The target is the methyl-accepting chemotaxis protein of Pseudomonas cichorii.

Target sequence: MLELRANQLEKIEERLGRDQHWHTLNFMLMARQGIDQLTELAGNKRLTPDQVQALHHSLLATWNDAENHFKSLPRLTSAEGGKPVWTGIREPAKAWIDTLATLQQHWTAQAAPSQLSSDFEAMGQGYDRVWMRYNLAVRNQY

Starting minibinder sequence: MKKSAKEILKKKNEQVKVQYAMKEAYAKSDTDPEAAKKMKKLLKRYIEISSEIFDIIEAAEEEAQ

Predicted structure:
Amino acid sequence: MLELRANQLEKIEERLGRDQHWHTLNFMLMARQGIDQLTELAGNKRLTPDQVQALHHSLLATWNDAENHFKSLPRLTSAEGGKPVWTGIREPAKAWIDTLATLQQHWTAQAAPSQLSSDFEAMGQGYDRVWMRYNLAVRNQY
Amino acid sequence: MKKSAKEILKKKNEQVKVQYAMKEAYAKSDTDPEAAKKMKKLLKRYIEISSEIFDIIEAAEEEAQ
């Protein structure tokens, strides 16, 4: 009984760590795929506001799902700064998602080419900041 | 494109392939112990690739100073 319960607790703790990493990595995977798709479509002059909106909606839904998972996790870290990885990327992830909303608004409003070019640069930089923040947080814990 | 930037992009593309494999393993990990072991190996591989990218970034920054 005690040995079985201890084994179950260890597996739950290990699974919670993998779930946290996976949900963040899945968000980043979808973001990377979306950026590549938007960049290709823009280069071929086929990008539409609906395609930007679809990516923005999908990524927001994926992030909200990941955040709900993290809210349900017990606090596993001590005061020694072992914060959950997702809390370190929450602000840059939301800011990056906002760059997609901005791109969609400007694209719909037929903004000047220089504004749209700036919006694409902000989108790429935002993704790189999320990647950096996540990977620095992981590096510092392992 | 600089050599370091091309190498980083290549490694980030390798990470994406690892993330796809993680997606497949994750879907089975609650019911298949072998998928759970594979998930652990894939996360380790992702972290290893990140370390390689950091090494490239740090080396490029040292050359620039």

All structures and outcomes here are computed predictions, untested by experiment.

Q: Does swapping the binder's N13→Q, L43→M and I57→N weaken predicted binding?

A: Yes, it does, so the starting design remains the running best. Q13 loses the hydrogen bond to target R32, perhaps because the longer side chain misplaces its amide, and N57 gives up a faint touch on target M132. M43 keeps target H21 and adds target L25, but the extra packing brings no net gain.

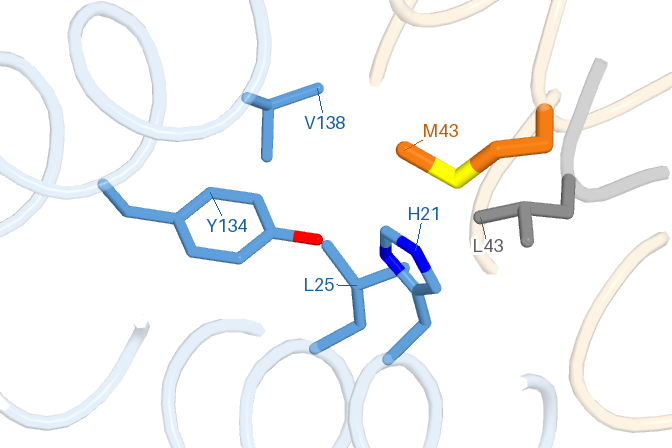
L43→M near target H21 and L25, with the old side chain gray, the new one orange and target residues blue. Throughout, dashed lines are the polar contacts of just the one model drawn; a bond that most other predictions lack is treated as absent in the text.

Q: Is it true that E7→K, K12→M and F54→L would leave binding unaffected?

A: No, predicted binding drops sharply, and no reliable bound arrangement emerges. E7 has no lasting contact, but K12 forms a salt bridge with target D128, which neutral methionine cannot. F54 lies against target M132, N135, L136 and R139, a patch that the smaller leucine may cover less well.

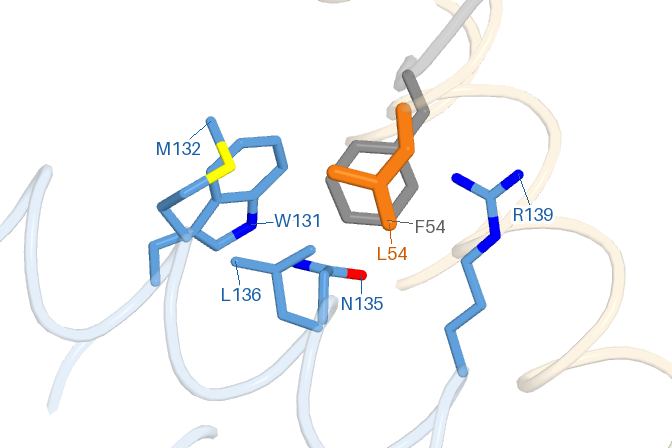
F54→L beside target M132, N135, L136 and R139.

Q: Could you help me understand how Y26→H and F54→M affect recognition of the target?

A: Predicted recognition suffers greatly, and the binder's placement becomes uncertain. Histidine offers a smaller, more polar ring where Y26 rests on target W22, while flexible methionine replaces the F54 ring. Either change could loosen the fit.

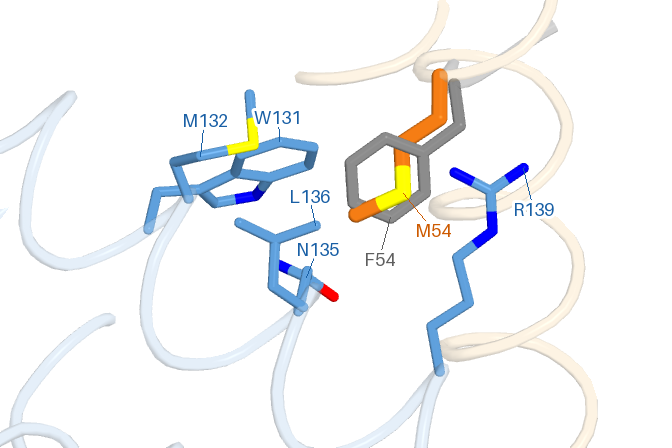
F54→M beside target M132, N135, L136 and R139.

Q: Are L9→Y, L43→I and I53→R an upgrade over the running best?

A: No, they are a large predicted downgrade, with no dependable docking. In the running best, L9 grazes target R32, L43 meets target H21 and I53 leans on target W131. Added bulk, shifted branching or a new charge could each disturb these contacts.

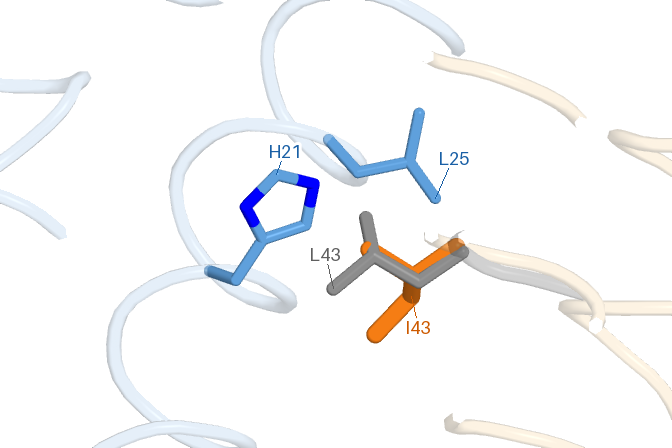
L43→I beside target H21 and L25.

Q: Do K40→Y and F54→T weaken binding?

A: Yes, predicted binding weakens severely, leaving no trustworthy complex. K40 only brushes target E14, so the more extensive F54 contact is the likelier loss, although this round cannot separate the swaps.

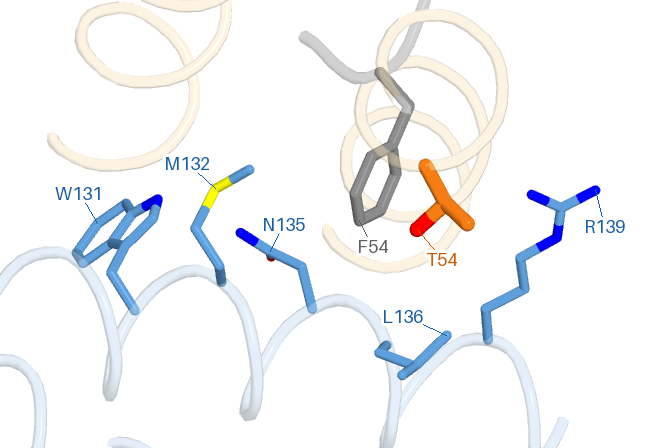
F54→T beside target M132, N135, L136 and R139.

Q: Would K12→V and F54→Q leave binding unaffected?

A: No, binding is expected to fall steeply, and the binder finds no clear position. Valine cannot pair with target D128, and glutamine puts a polar amide where F54 meets the nonpolar target M132 and L136. Their separate effects are unknown.

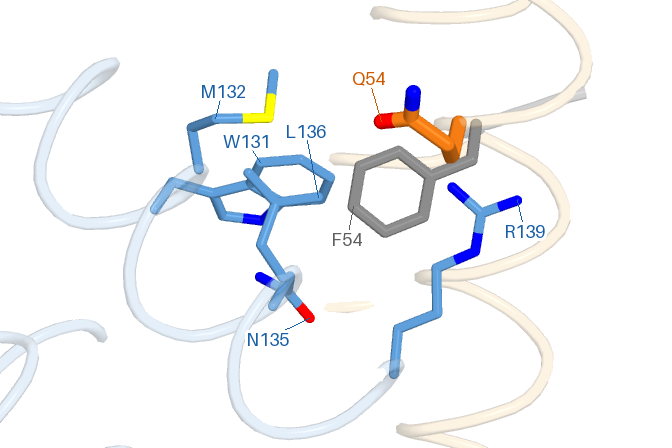
F54→Q, overlaid on the earlier design's pose, near target M132, L136 and R139.

Q: What do K12→R and L43→M do to recognition?

A: Modelled recognition suffers badly, with no convincing bound structure. Arginine retains the positive charge facing target D128, and methionine remains nonpolar beside target H21. The contacts do not explain so large a loss.

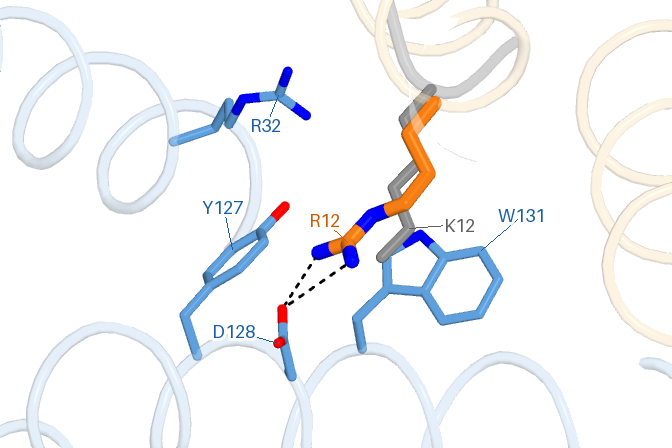
K12→R near target R32, D128 and W131.

Q: Is the combination K12→P, M39→S and F54→Y an upgrade?

A: No, it is a major predicted downgrade, with the docking unresolved. Proline may distort the first helix and cannot bridge to target D128. Serine is probably too small to replace M39 against target R18 and W22, while Y54 adds a hydroxyl to a packed ring.

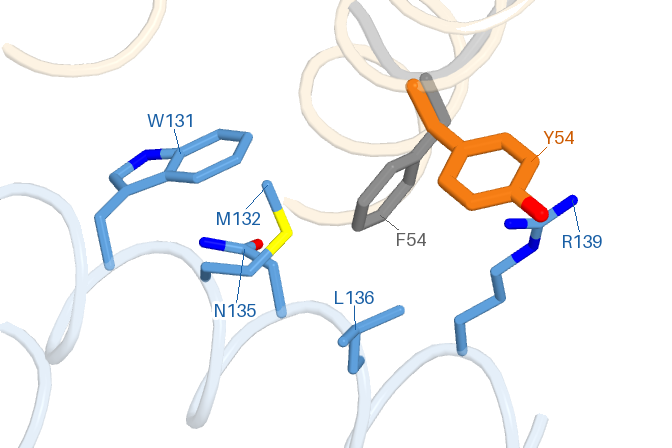
F54→Y, overlaid on the earlier design's pose, near target M132, L136 and R139.

Q: Do Y46→F, S51→Q and F54→Q weaken binding?

A: No, they strengthen predicted binding, and all three carry forward in the new running best. The binder shifts on the target. Lacking the hydroxyl, F46 loses the hydrogen bond to target N135, and it leaves target L25 to sit against target Y134, N135 and V138. Q51 just reaches target R139, where S51 has no regular partner, and Q54 gives up the phenylalanine's contacts.

The salt bridges to target D128 and R139 disappear, but binder Q15 and K23 gain hydrogen bonds to target N135 and N26, respectively. The new seating may explain why F54→Q is tolerated in this company, though no single swap can take the credit.

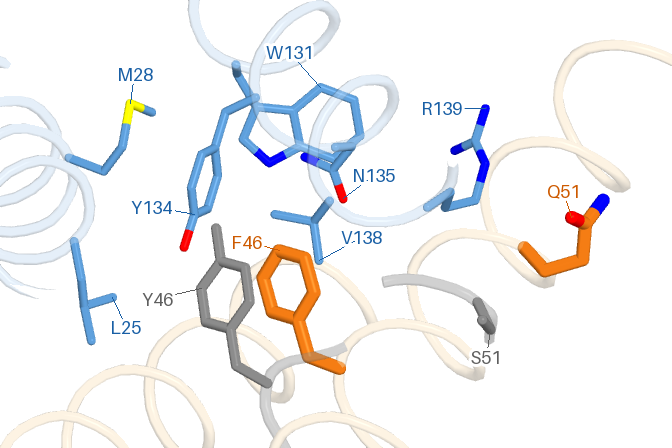
Y46→F and S51→Q near target Y134, N135, V138 and R139.

Q: Is it true that K12→Q, Q19→L and I47→V would make no difference to binding?

A: No, computed binding falls far below the new running best. Q12 still meets target W131, and L19 adds target W131 and Y134 to its contacts with target L25 and L29. However, I47 spans target V138, R139 and Y142, whereas valine only skims target V138, and binder I53 loses target W131. Poorer packing along the second helix may outweigh the gains.

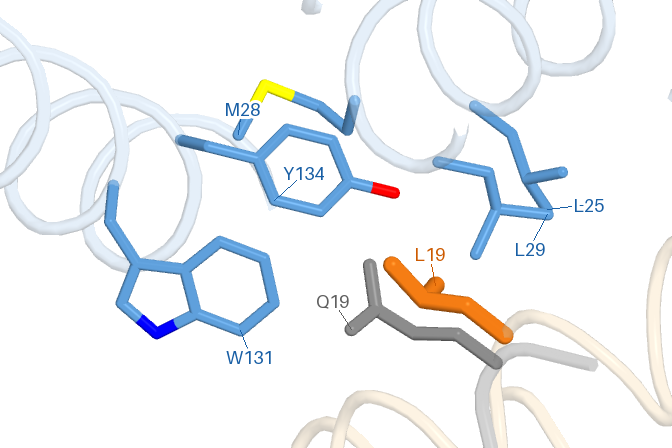
Q19→L among target L25, L29, W131 and Y134.

Q: Could you explain the effect of Q15→M and I47→A on recognition?

A: Predicted recognition suffers heavily. Methionine touches target W131 but cannot reproduce the hydrogen bonds from Q15 to target W131 and N135. Alanine keeps target V138 and Y142 while losing target R139. Hydrogen bonds to target R32 and N26 also vanish, suggesting that the damage spreads beyond the swapped sites.

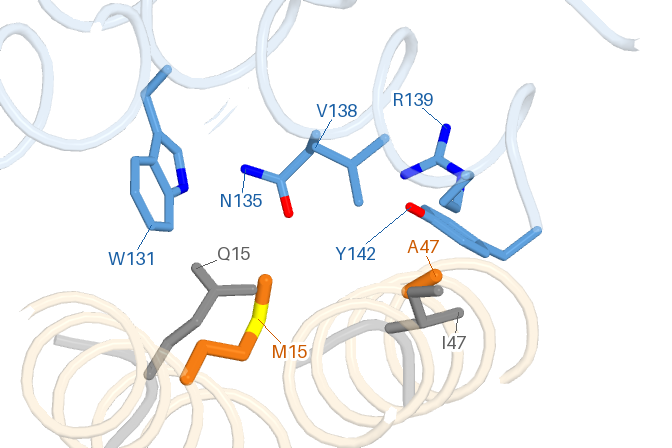
I47→A and Q15→M near target W131, N135, V138 and Y142.

Q: Are K12→R and L43→I an upgrade for binding?

A: No, they are a predicted downgrade. R12 stays on target W131 and restores the salt bridge to target D128, while I43 touches target Y142 as leucine does. Binder Q15 loses its hydrogen bond to target W131, and binder D30 leaves target R15, which may more than cancel the new charge pair.

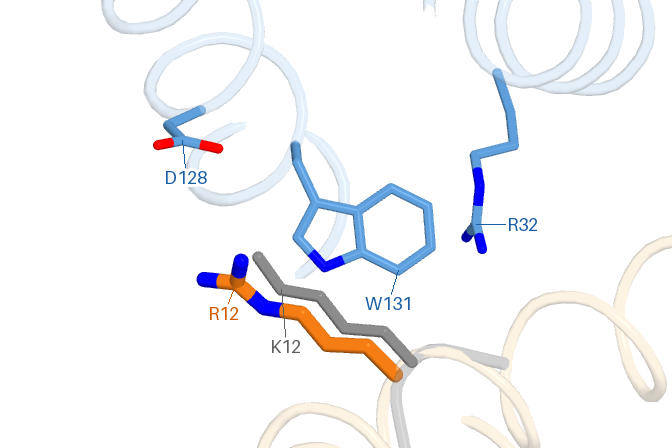
K12→R near target R32, D128 and W131.

Q: Does making Y26→E and Q51→E weaken binding?

A: Yes, drastically in the prediction, which yields no credible complex. Y26 lies against target R18 and W22, and Q51 lightly touches target R139. Acids might seem to suit these arginines, but glutamate lacks the broad ring that probably supports packing against the tryptophan.

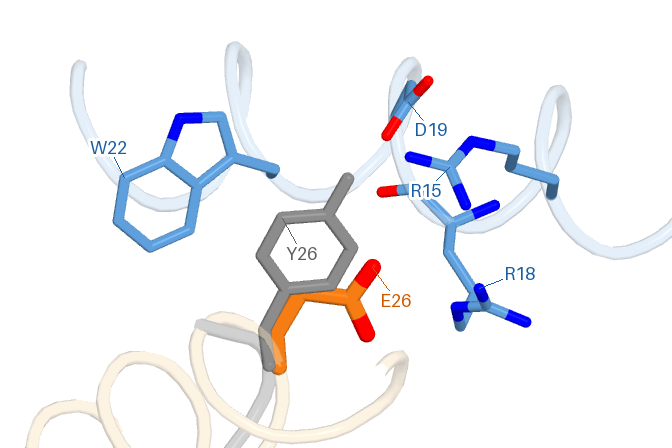
Y26→E near target R15, R18, D19 and W22.

Q: Would binding be unaffected by K12→E and F46→W?

A: No, predicted binding plunges, and the binder cannot be placed reliably. E12 reverses the charge beside target W131 and could be repelled by target D128. Tryptophan may be too large for the space F46 occupies against target Y134, N135 and V138.

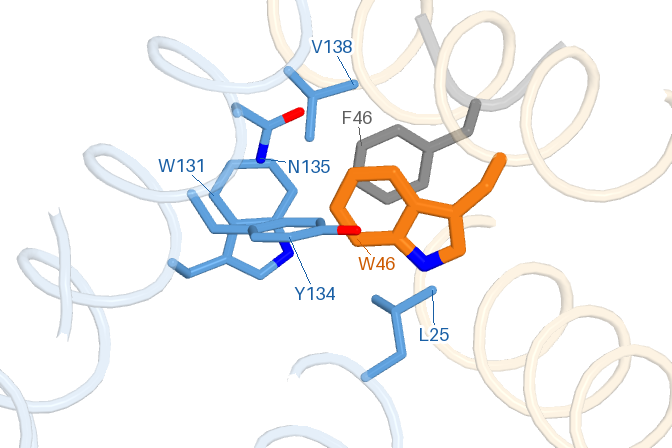
F46→W near target Y134, N135 and V138.

Q: How do K23→R and L43→F change recognition of the target?

A: Recognition is predicted to suffer greatly, with no well-defined docking. K23 fits among target W22, L25 and L29 while hydrogen bonding to target N26, and L43 rests on target Y142. Both replacements are bulkier, so crowding is plausible.

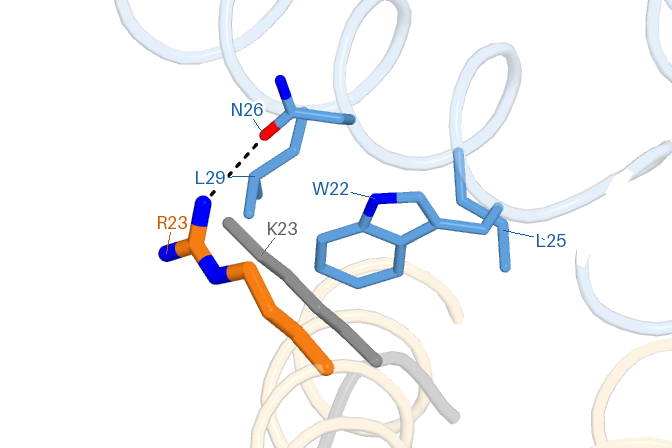
K23→R among target W22, L25, N26 and L29.

Q: Are M39→W and S50→A an upgrade over the running best?

A: Yes, they are a predicted upgrade, and both carry forward. M39 has no stable partner in the shifted binder, whereas tryptophan reaches target R18, H21 and L25. A50 loses serine's hydrogen bonds to target N135 and R139 but still nestles against both.

Binder K40 gains a salt bridge to target E14, though binder K23 loses its hydrogen bond and binder D30 approaches the similarly charged target D19. The broad tryptophan ring is a plausible source of the gain, but neither swap is tested alone.

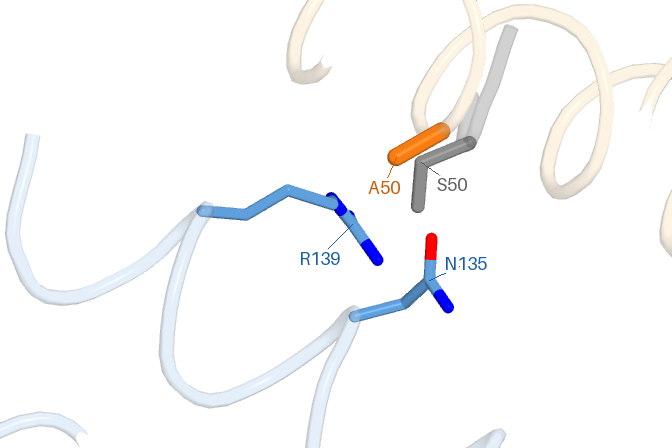
S50→A beside target N135 and R139.

Q: Do K12→R, L43→N and Q54→D weaken binding?

A: Yes, predicted binding is much weaker. Each position keeps its partner, R12 and D54 add salt bridges to target D128 and R139, respectively, and N43 hydrogen bonds to target H21. These contacts do not account for the loss, although stripping water from polar groups can cost more than their new bonds repay.

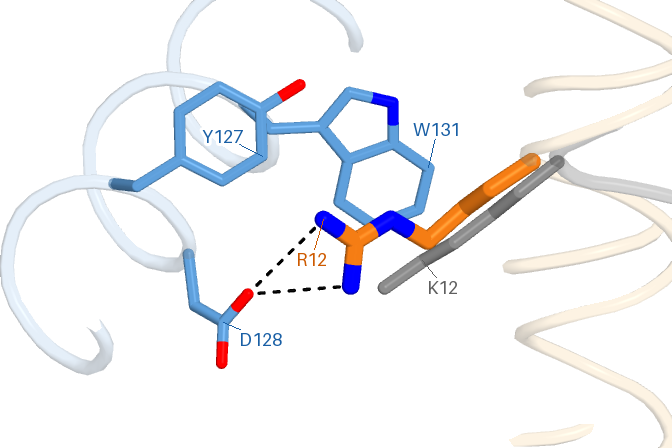
K12→R near target Y127, D128 and W131.

Q: Is it true that Q19→Y, Y20→L and F46→I would leave binding unchanged?

A: No, binding is expected to drop. Y19 keeps target L25 and L29 and adds target Y134, while I46 retains target Y134 and V138. L20 stays on target L29 but loses tyrosine's packing and hydrogen bond with target Q33, a possible cause of the decline.

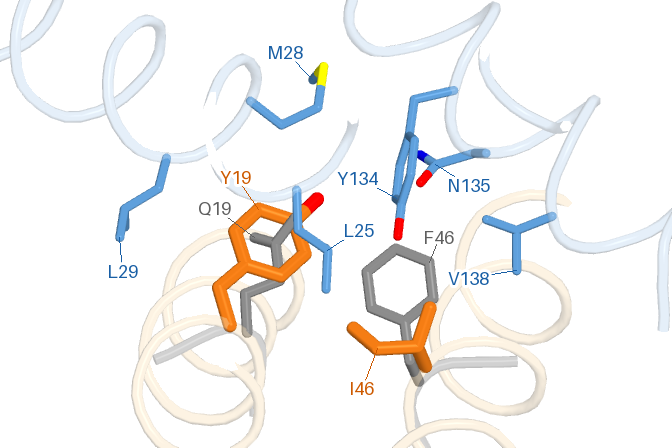
Q19→Y and F46→I near target L25, L29, Y134 and V138.

The overall best comes from round 16. It carries M39→W, Y46→F, S50→A, S51→Q and F54→Q, has a confidently modelled interface, and is predicted to bind far better than the start.

Final sequence: MKKSAKEILKKKNEQVKVQYAMKEAYAKSDTDPEAAKKWKKLLKRFIEIAQEIQDIIEAAEEEAQ

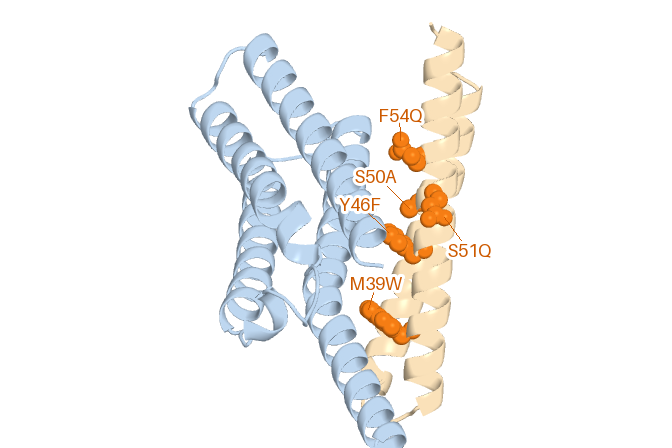
The final complex, with the target pale blue, the binder pale orange and side chains that differ from the start as orange spheres.

The predictions favor aromatic and nonpolar side chains fitted along the target's helices: Y26 against target R18 and W22, W39 against target R18, H21 and L25, and I53 against target W131. L43, F46 and I47 together cover target Y134, V138 and Y142, with a small A50 beside target N135. Around this packing, they favor keeping the hydrogen bonds from N13, Q15 and Y20 to target R32, N135 and Q33, respectively. Acidic D30 pairs with target R15 and R18, and basic K40 with target E14.

They argue against shrinking I47, replacing Y26 or enlarging F46 to tryptophan, and every design that alters K12 or L43 fares worse. Because swaps always come in groups, these cautions are inferences. Added contacts, even salt bridges, do not by themselves improve predicted binding, and a well-packed residue such as F54 can be given up when the rest of the binder settles differently.